# Substitutions in an antibody Fv against a Kribbella SseB-like protein

The binder covers a patch of β-strands, their neighbouring loops and one spot on a helix of the type III secretion system (T3SS) SseB-like protein from Kribbella. This surface mixes charged and nonpolar side chains. All structures and outcomes described here are computed predictions, and none is a measurement of binding.

Target sequence: MSEYLVAPMEEPDWVVSAEELAAALRERWPLARVGLGAVEGSSMLLEALIPLQPAPRELGVALSGTGQAVTLEPADLEAAAEFAVWFAGTLLPGRGIHLIEPGSMRSVEIVAGVSADEVRAGLT

Starting Fv: VH: QVQLQESGPGLVAPSQSLSITCTVSGFSLDYSWVNWVRQPPGKGLEWLGMIRSGGGTEYNSALKSRLSISKDNSKSQVFLKMNSLHTDDTARYYCARDTAVEGFYWGQGTTVTVSS VL: DIVLTQSPASLSASVGETVTITCRASGNVNDDLAWYQQKQGKSPQLLVYYADNLEDGVPSRFSGSGSGTQYSLKINSLQPDDFGSYYCQHFYDGYTFGGGTKLEIK

Predicted starting complex, target first:
Amino acid sequence: MSEYLVAPMEEPDWVVSAEELAAALRERWPLARVGLGAVEGSSMLLEALIPLQPAPRELGVALSGTGQAVTLEPADLEAAAEFAVWFAGTLLPGRGIHLIEPGSMRSVEIVAGVSADEVRAGLT
Amino acid sequence: QVQLQESGPGLVAPSQSLSITCTVSGFSLDYSWVNWVRQPPGKGLEWLGMIRSGGGTEYNSALKSRLSISKDNSKSQVFLKMNSLHTDDTARYYCARDTAVEGFYWGQGTTVTVSS
Amino acid sequence: DIVLTQSPASLSASVGETVTITCRASGNVNDDLAWYQQKQGKSPQLLVYYADNLEDGVPSRFSGSGSGTQYSLKINSLQPDDFGSYYCQHFYDGYTFGGGTKLEIK
Repeated sequence: MSEYLVAPMEEPDWVVSAEELAAALRERWPLARVGLGAVEGSSMLLEALIPLQPAPRELGVALSGTGQAVTLEPADLEAAAEFAVWFAGTLLPGRGIHLIEPGSMRSVEIVAGVSADEVRAGLT
Repeated sequence: QVQLQESGPGLVAPSQSLSITCTVSGFSLDYSWVNWVRQPPGKGLEWLGMIRSGGGTEYNSALKSRLSISKDNSKSQVFLKMNSLHTDDTARYYCARDTAVEGFYWGQGTTVTVSS
Repeated sequence: DIVLTQSPASLSASVGETVTITCRASGNVNDDLAWYQQKQGKSPQLLVYYADNLEDGVPSRFSGSGSGTQYSLKINSLQPDDFGSYYCQHFYDGYTFGGGTKLEIK
């Protein structure tokens, strides 16, 4: 069980809407449990628990208070890579973001058309 | 072994506040969501609210103005506070672990009686 | 807020009979619906999760079914241990419960 970060390496000019992310999460993972932050400026704008196959695998998702970073915890690398590719393609097309492994400081850029397998391999 | 144990005051006077502690073991509050549920004598289950792993909370809208849920991850404890008690708040109070793949795993519950 | 309407509120049945309890949601709960059994004086116990998955240790005479807004719990060949109260719960938006069904021995 690990932690991953999905974030830009340079200061972004964008903010991810928690409401848009919540709707997108539920469309992609219909059984996800999703909660929005109660107040503007809270430490987390959105939290989710996503059931994965095979049980009991799960992916925990938290959108930062700035709307500019996502923490994936708990996560395995396969789930983190799938999420990062989906997130970039769905919410931030054409924006520079990375999947980051904080413990090792390794990262992979999520470029247009990259597959989750390629992202996973870049951190293996 | 997942376990949740509620500890509360037993008897409380009307207009006072209720405080209940849920002590958990066998799982981490860093990654788990915890819910509070109550059941008045002879009646059904009523969801009160929850606290998520990152500290976000959600409450039953009918009770929101009187409820507060907090936690201390380092002590493996979740706290329920309810203000302005009246006799209708007499119930068995449960904490329960939420999981993405299964329903709730429940504590034993603690009975709170609101009486003069 | 999604409301769960559970039917019937109570029923009487004999050992060996088959019963069905229903839970209707006011909006789609996307199969994220659980069933619980509660014996008098005890905590609720999980029977079924995700509408039709049996929790480990639950007898196979219990089964869940349904989708969208309509869900059912079926108990085949009732045993003495099956009498008690049954609740459905959803986890989509808030975590509300159905009103309960009391299953009594006839």

Numbering is sequential along each chain and follows no antibody scheme. In the starting design, heavy-chain CDR-H2 meets target E47, while CDR-H3 and the light chain surround target R33. Heavy-chain W33 lies against both of these target residues, and heavy-chain Y31 reaches target E73. Each variant is built on and compared with the current lead, initially this design.

## The loops around target R33 and E47

Variant 1 combines heavy-chain E102G and F104L and ranks about level with the current lead, which is retained. Glycine loses the backbone hydrogen bond that heavy-chain E102 makes to target R33, and position 104 has no stable target contact with either side chain. Nearby in CDR-H3, A100 gains contact with target E58 while V101 loses target P51, so gains and losses may offset each other.

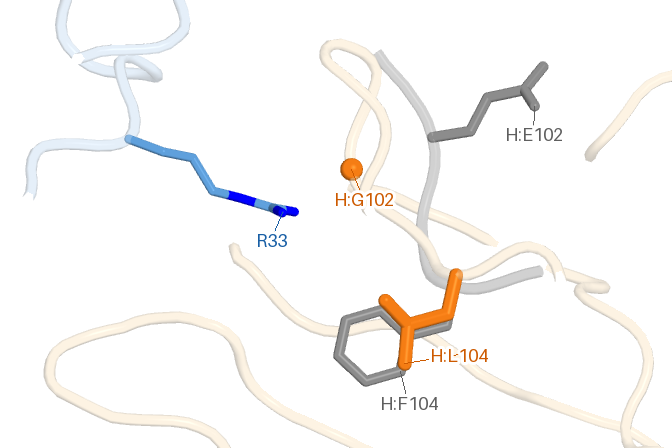
Heavy-chain E102G and F104L are shown with target R33, with old side chains in gray, new ones in orange and target residues in blue. Dashes in these pictures mark polar contacts in a single prediction; the text goes by what most predictions agree on, which may be fewer bonds.

Variant 2, with heavy-chain R52K and G54R, ranks lower. Lysine keeps the original arginine's contact with target E47 but exchanges packing against target G35 for a hydrogen bond to the backbone of target L36. The new arginine at 54 lies against target E47 and T71 and forms a salt bridge with target E73. These apparent gains do not explain the decline, although lysine may be a poor substitute for the flat guanidinium group at 52.

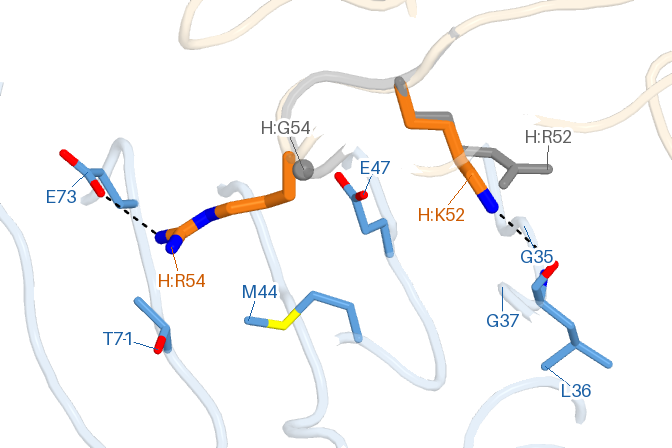
Heavy-chain R52K and G54R are shown with target G35, L36, E47, T71 and E73.

For heavy-chain G54S with E102L, variant 3, the predicted effect is negative. Serine adds hydrogen bonds to target S42 and E47, whereas leucine at 102 gives up the backbone bond to target R33. Heavy-chain T57 gains a backbone bond to target E40, and heavy-chain A100 gains one to target R33 but loses its packing against target L49. The added polar bonds may not repay the lost nonpolar contact, but neither substitution can be singled out.

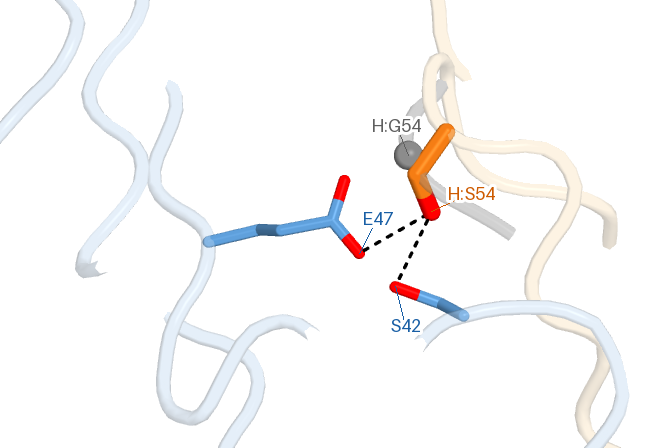
Heavy-chain G54S is shown beside target S42 and E47.

Variant 4 carries heavy-chain Y31L and D98W and is inferior by the score. In the current lead, the tyrosine rests against target M1, E73 and P74 and hydrogen-bonds to that glutamate, while the aspartate forms a salt bridge with target R33. The variant cannot be placed reliably on the target. Loss of the tyrosine's ring and hydroxyl, or crowding by tryptophan, could be responsible.

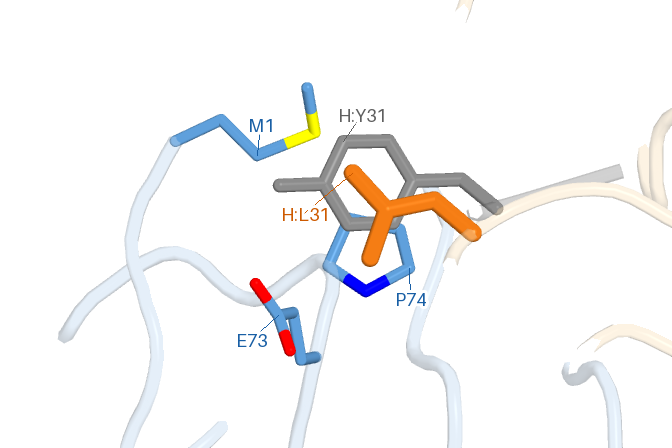
Heavy-chain Y31L is shown with target M1, E73 and P74.

With heavy-chain R52G and G55K, variant 5 ranks far lower. The original arginine lies across target G35 and E47, and the glycine at 55 only grazes target E47. The new binding geometry is uncertain. Removing the arginine side chain plausibly takes away a support for CDR-H2, and lysine may also suit this turn less well than glycine.

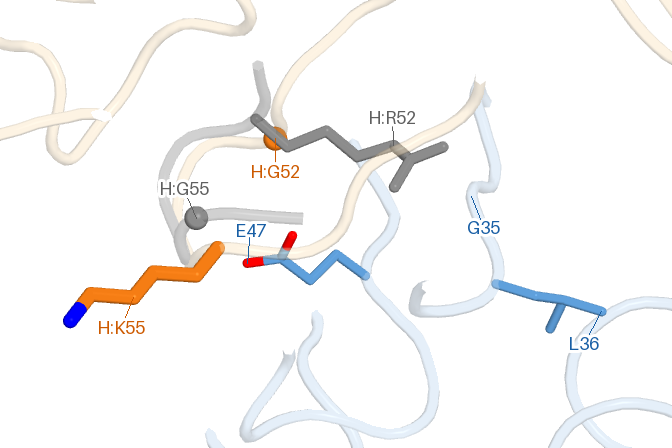
Heavy-chain R52G and G55K are shown with target G35, L36 and E47.

In variant 6, light-chain F91Y and Y92R have an essentially neutral predicted effect. Tyrosine at 91 preserves the aromatic packing against target R33. Arginine at 92 loses the contact with target R26, as might be expected between like charges, while heavy-chain A100 gains a backbone hydrogen bond to target E58. The starting design remains the current lead.

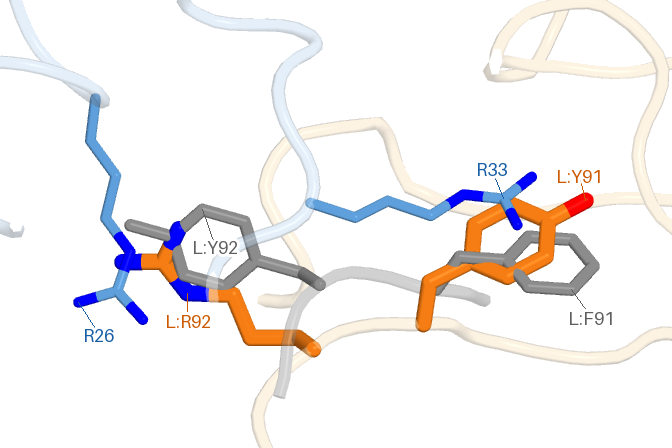
Light-chain F91Y and Y92R are shown with target R26 and R33.

## The heavy chain along target M44, L49 and E73

Variant 7 pairs heavy-chain G54L with D98V and ranks higher, becoming the current lead. Leucine keeps the backbone hydrogen bond to target E47, adds one to target S42 and settles against target M44 and E47. Valine gives up the salt bridge to target R33 and only brushes target R33 and L49. Heavy-chain A100 meanwhile gains packing with target I50 and a backbone bond to target E58. The salt bridge thus appears dispensable in this setting, though the gain cannot be assigned to either substitution alone.

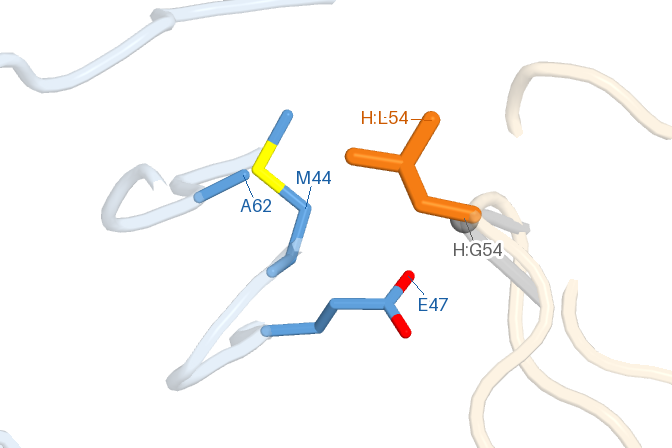
Heavy-chain G54L is shown with target M44, E47 and A62.

The predicted effect of heavy-chain Y31L and A100P in variant 8 is strongly negative. In the current lead, the tyrosine hydrogen-bonds to target E73, and the alanine fits against target L49, I50, P51 and E58, bonding to the last through its backbone. No dependable arrangement emerges for the variant. Proline restricts the backbone and lacks an amide hydrogen, which could disturb that fit, but Y31L is shared with variant 4 and may also contribute.

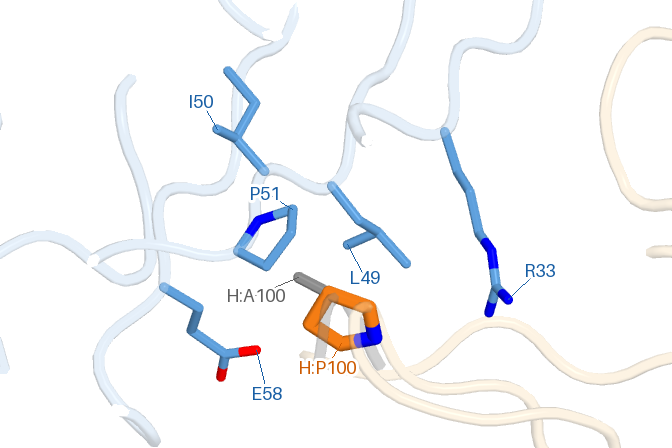
Heavy-chain A100P is shown with target R33, L49, I50, P51 and E58.

Variant 9, with heavy-chain L54R and light-chain E55L, is superior by the score, and both substitutions pass into the current lead. Arginine retains the packing against target M44 and E47 and the backbone bond to the latter, and its charged tip forms a salt bridge with target E73. The bond to target S42 disappears, as does the contact of heavy-chain V101 with target P51. Light-chain position 55 has no lasting target contact before or after, so the salt bridge is the likelier cause, though it is not isolated. The same arginine occurs in variant 2, which suggests that R52K or the different background accounts for that decline.

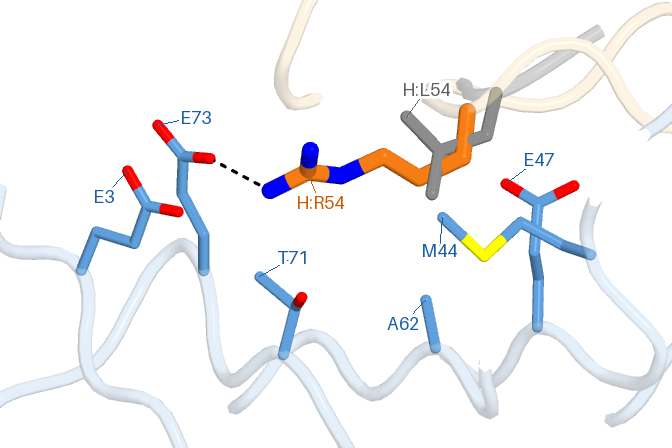
Heavy-chain L54R is shown with target M44, E47, T71 and E73.

## CDR-H2 and the target strands at G35 and E47

Heavy-chain S53T and G56R make variant 10 rank far lower. Threonine keeps the backbone hydrogen bond to target E47 and adds one from its side chain. Arginine at 56 contacts target G37 but loses the glycine's backbone bond to target E47. The hydrogen bonds from heavy-chain R52 to target L36 and from light-chain Y92 to target R26 also vanish, suggesting that added bulk in this turn shifts the wider interface.

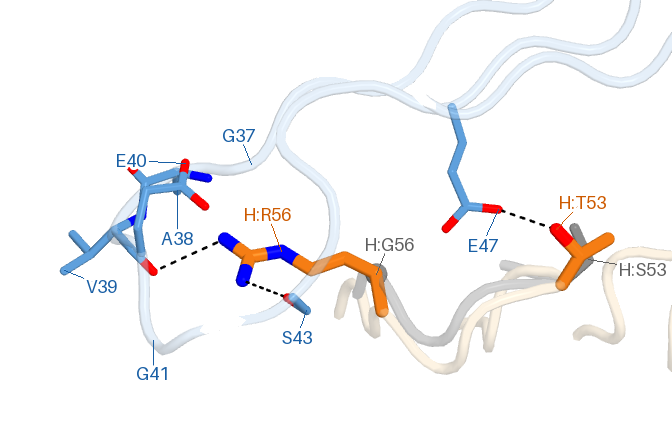
Heavy-chain S53T and G56R are shown with target G37 through G41, S43 and E47.

Variant 11 introduces heavy-chain R52S and light-chain Y92R and is markedly inferior by the score. In the current lead, heavy-chain R52 lies against target G35 and E47 and bonds to the backbone of target L36, while light-chain Y92 engages target R26. The variant's placement is too uncertain to assign contacts. Because Y92R is tolerated in variant 6, shortening the arginine to serine is the more probable cause.

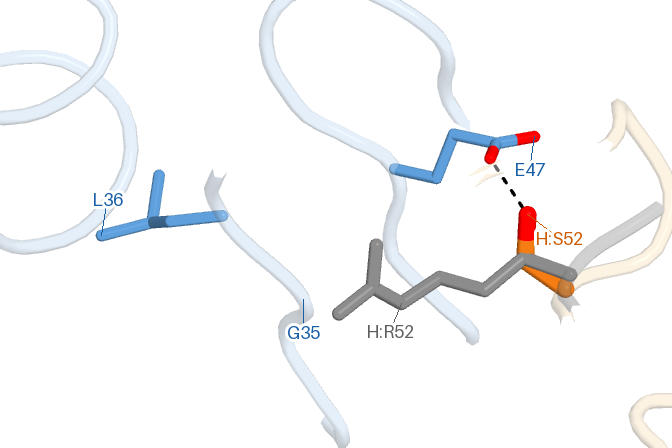
Heavy-chain R52S is shown with target G35, L36 and E47.

Heavy-chain R52W with Y59H, variant 12, has a large negative predicted effect. Tryptophan still covers target G35 and E47 and reaches target G37, but the hydrogen bond to target L36 is lost, along with that between heavy-chain G56 and target E47. Neither residue at 59 makes a persistent target contact. Packing alone therefore seems insufficient at 52, where arginine also offers a positive charge near the glutamate.

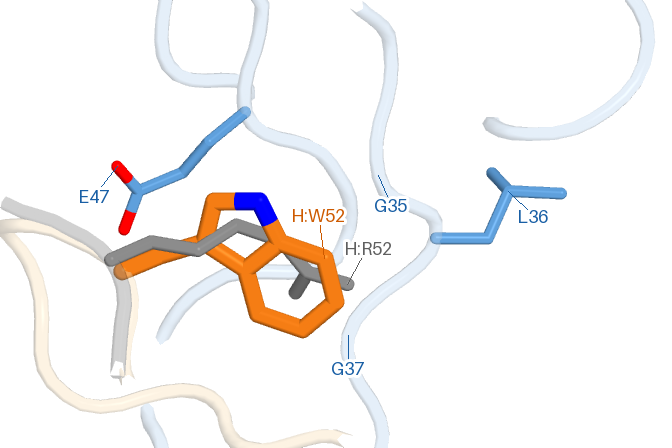
Heavy-chain R52W is shown with target G35, L36, G37 and E47.

Variant 13, carrying heavy-chain G56R and E102N, ranks far lower than the current lead. The replaced residues make backbone hydrogen bonds to target E47 and R33, respectively, and the new complex is not modelled with confidence. Position 102 tolerates glycine in variant 1, whereas G56R also accompanies the steep drop in variant 10, so suspicion falls mainly on position 56.

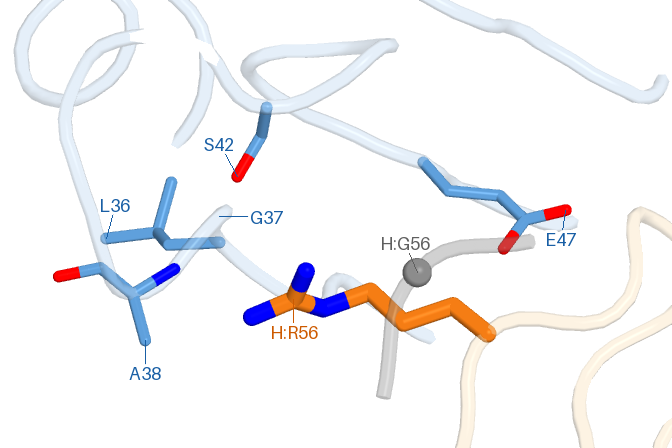
Heavy-chain G56R is shown with target L36, G37, A38, S42 and E47.

In variant 14, heavy-chain R52S and T57V give a design that is far inferior by the score. The threonine has no regular target contact to lose, whereas serine is probably too short to reproduce the arginine's contacts with target G35, L36 and E47. No reliable geometry is available to confirm this, but the outcome agrees with the other replacements at 52.

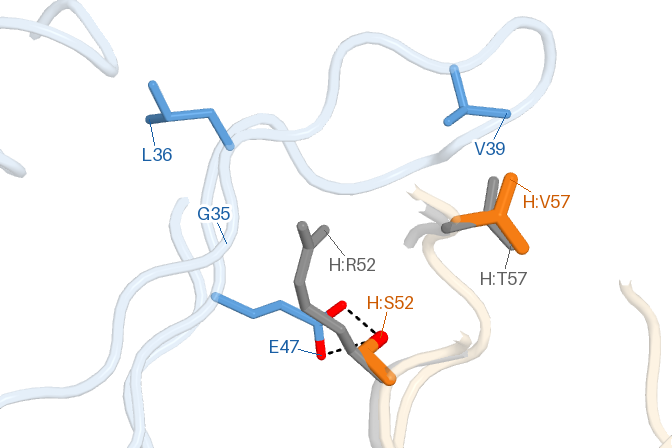
Heavy-chain R52S and T57V are shown with target G35, L36, V39 and E47.

## CDR-H3 and CDR-L1 at target P56 and R33

Variant 15 combines heavy-chain V101S with light-chain D32L, and the predicted effect is strongly negative. Valine rests against target P56, whereas serine only skims target R33, P51, P56 and R57. The light-chain leucine contacts target L31 in place of the aspartate's packing and salt bridge with target R33. Either the lost charge pair or the lost nonpolar contact could explain the drop.

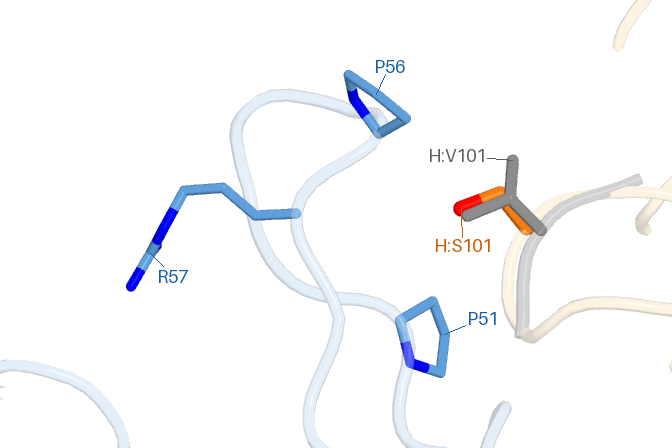
Heavy-chain V101S is shown with target P51, P56 and R57.

## The complete interface

The best design overall is variant 9, which differs from the start by heavy-chain G54R and D98V and light-chain E55L. It ranks far higher than the starting design, and its interface is predicted with confidence.

Final Fv: VH: QVQLQESGPGLVAPSQSLSITCTVSGFSLDYSWVNWVRQPPGKGLEWLGMIRSRGGTEYNSALKSRLSISKDNSKSQVFLKMNSLHTDDTARYYCARVTAVEGFYWGQGTTVTVSS VL: DIVLTQSPASLSASVGETVTITCRASGNVNDDLAWYQQKQGKSPQLLVYYADNLLDGVPSRFSGSGSGTQYSLKINSLQPDDFGSYYCQHFYDGYTFGGGTKLEIK

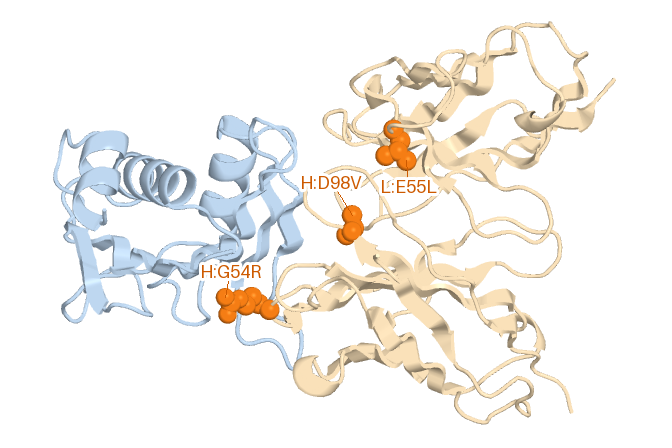
The final complex is shown with the target in pale blue, the binder in pale orange and the side chains that differ from the start as orange spheres.

The predictions favor a CDR-H2 that holds target E47 through backbone hydrogen bonds from heavy-chain positions 53, 54 and 56. They favor arginine at heavy-chain 52, against target G35, L36 and E47, and a long side chain at heavy-chain 54 that covers target M44, preferably an arginine reaching target E73. Around target R33, the preferred design keeps acidic light-chain D32 and the aromatic rings of heavy-chain W33 and light-chain Y50 and F91, while heavy-chain 98 can be a compact, uncharged valine. Small nonpolar heavy-chain A100 and V101 suit the patch around target L49, P51 and P56, and heavy-chain Y31 supplies a ring and a hydrogen bond at target E73.

The predictions disfavor variants that replace heavy-chain R52, even with lysine, or put arginine in place of heavy-chain G56 or leucine in place of heavy-chain Y31. Heavy-chain D98W, A100P and V101S and light-chain D32L are also suspect, with less certainty because each appears only once and alongside another substitution.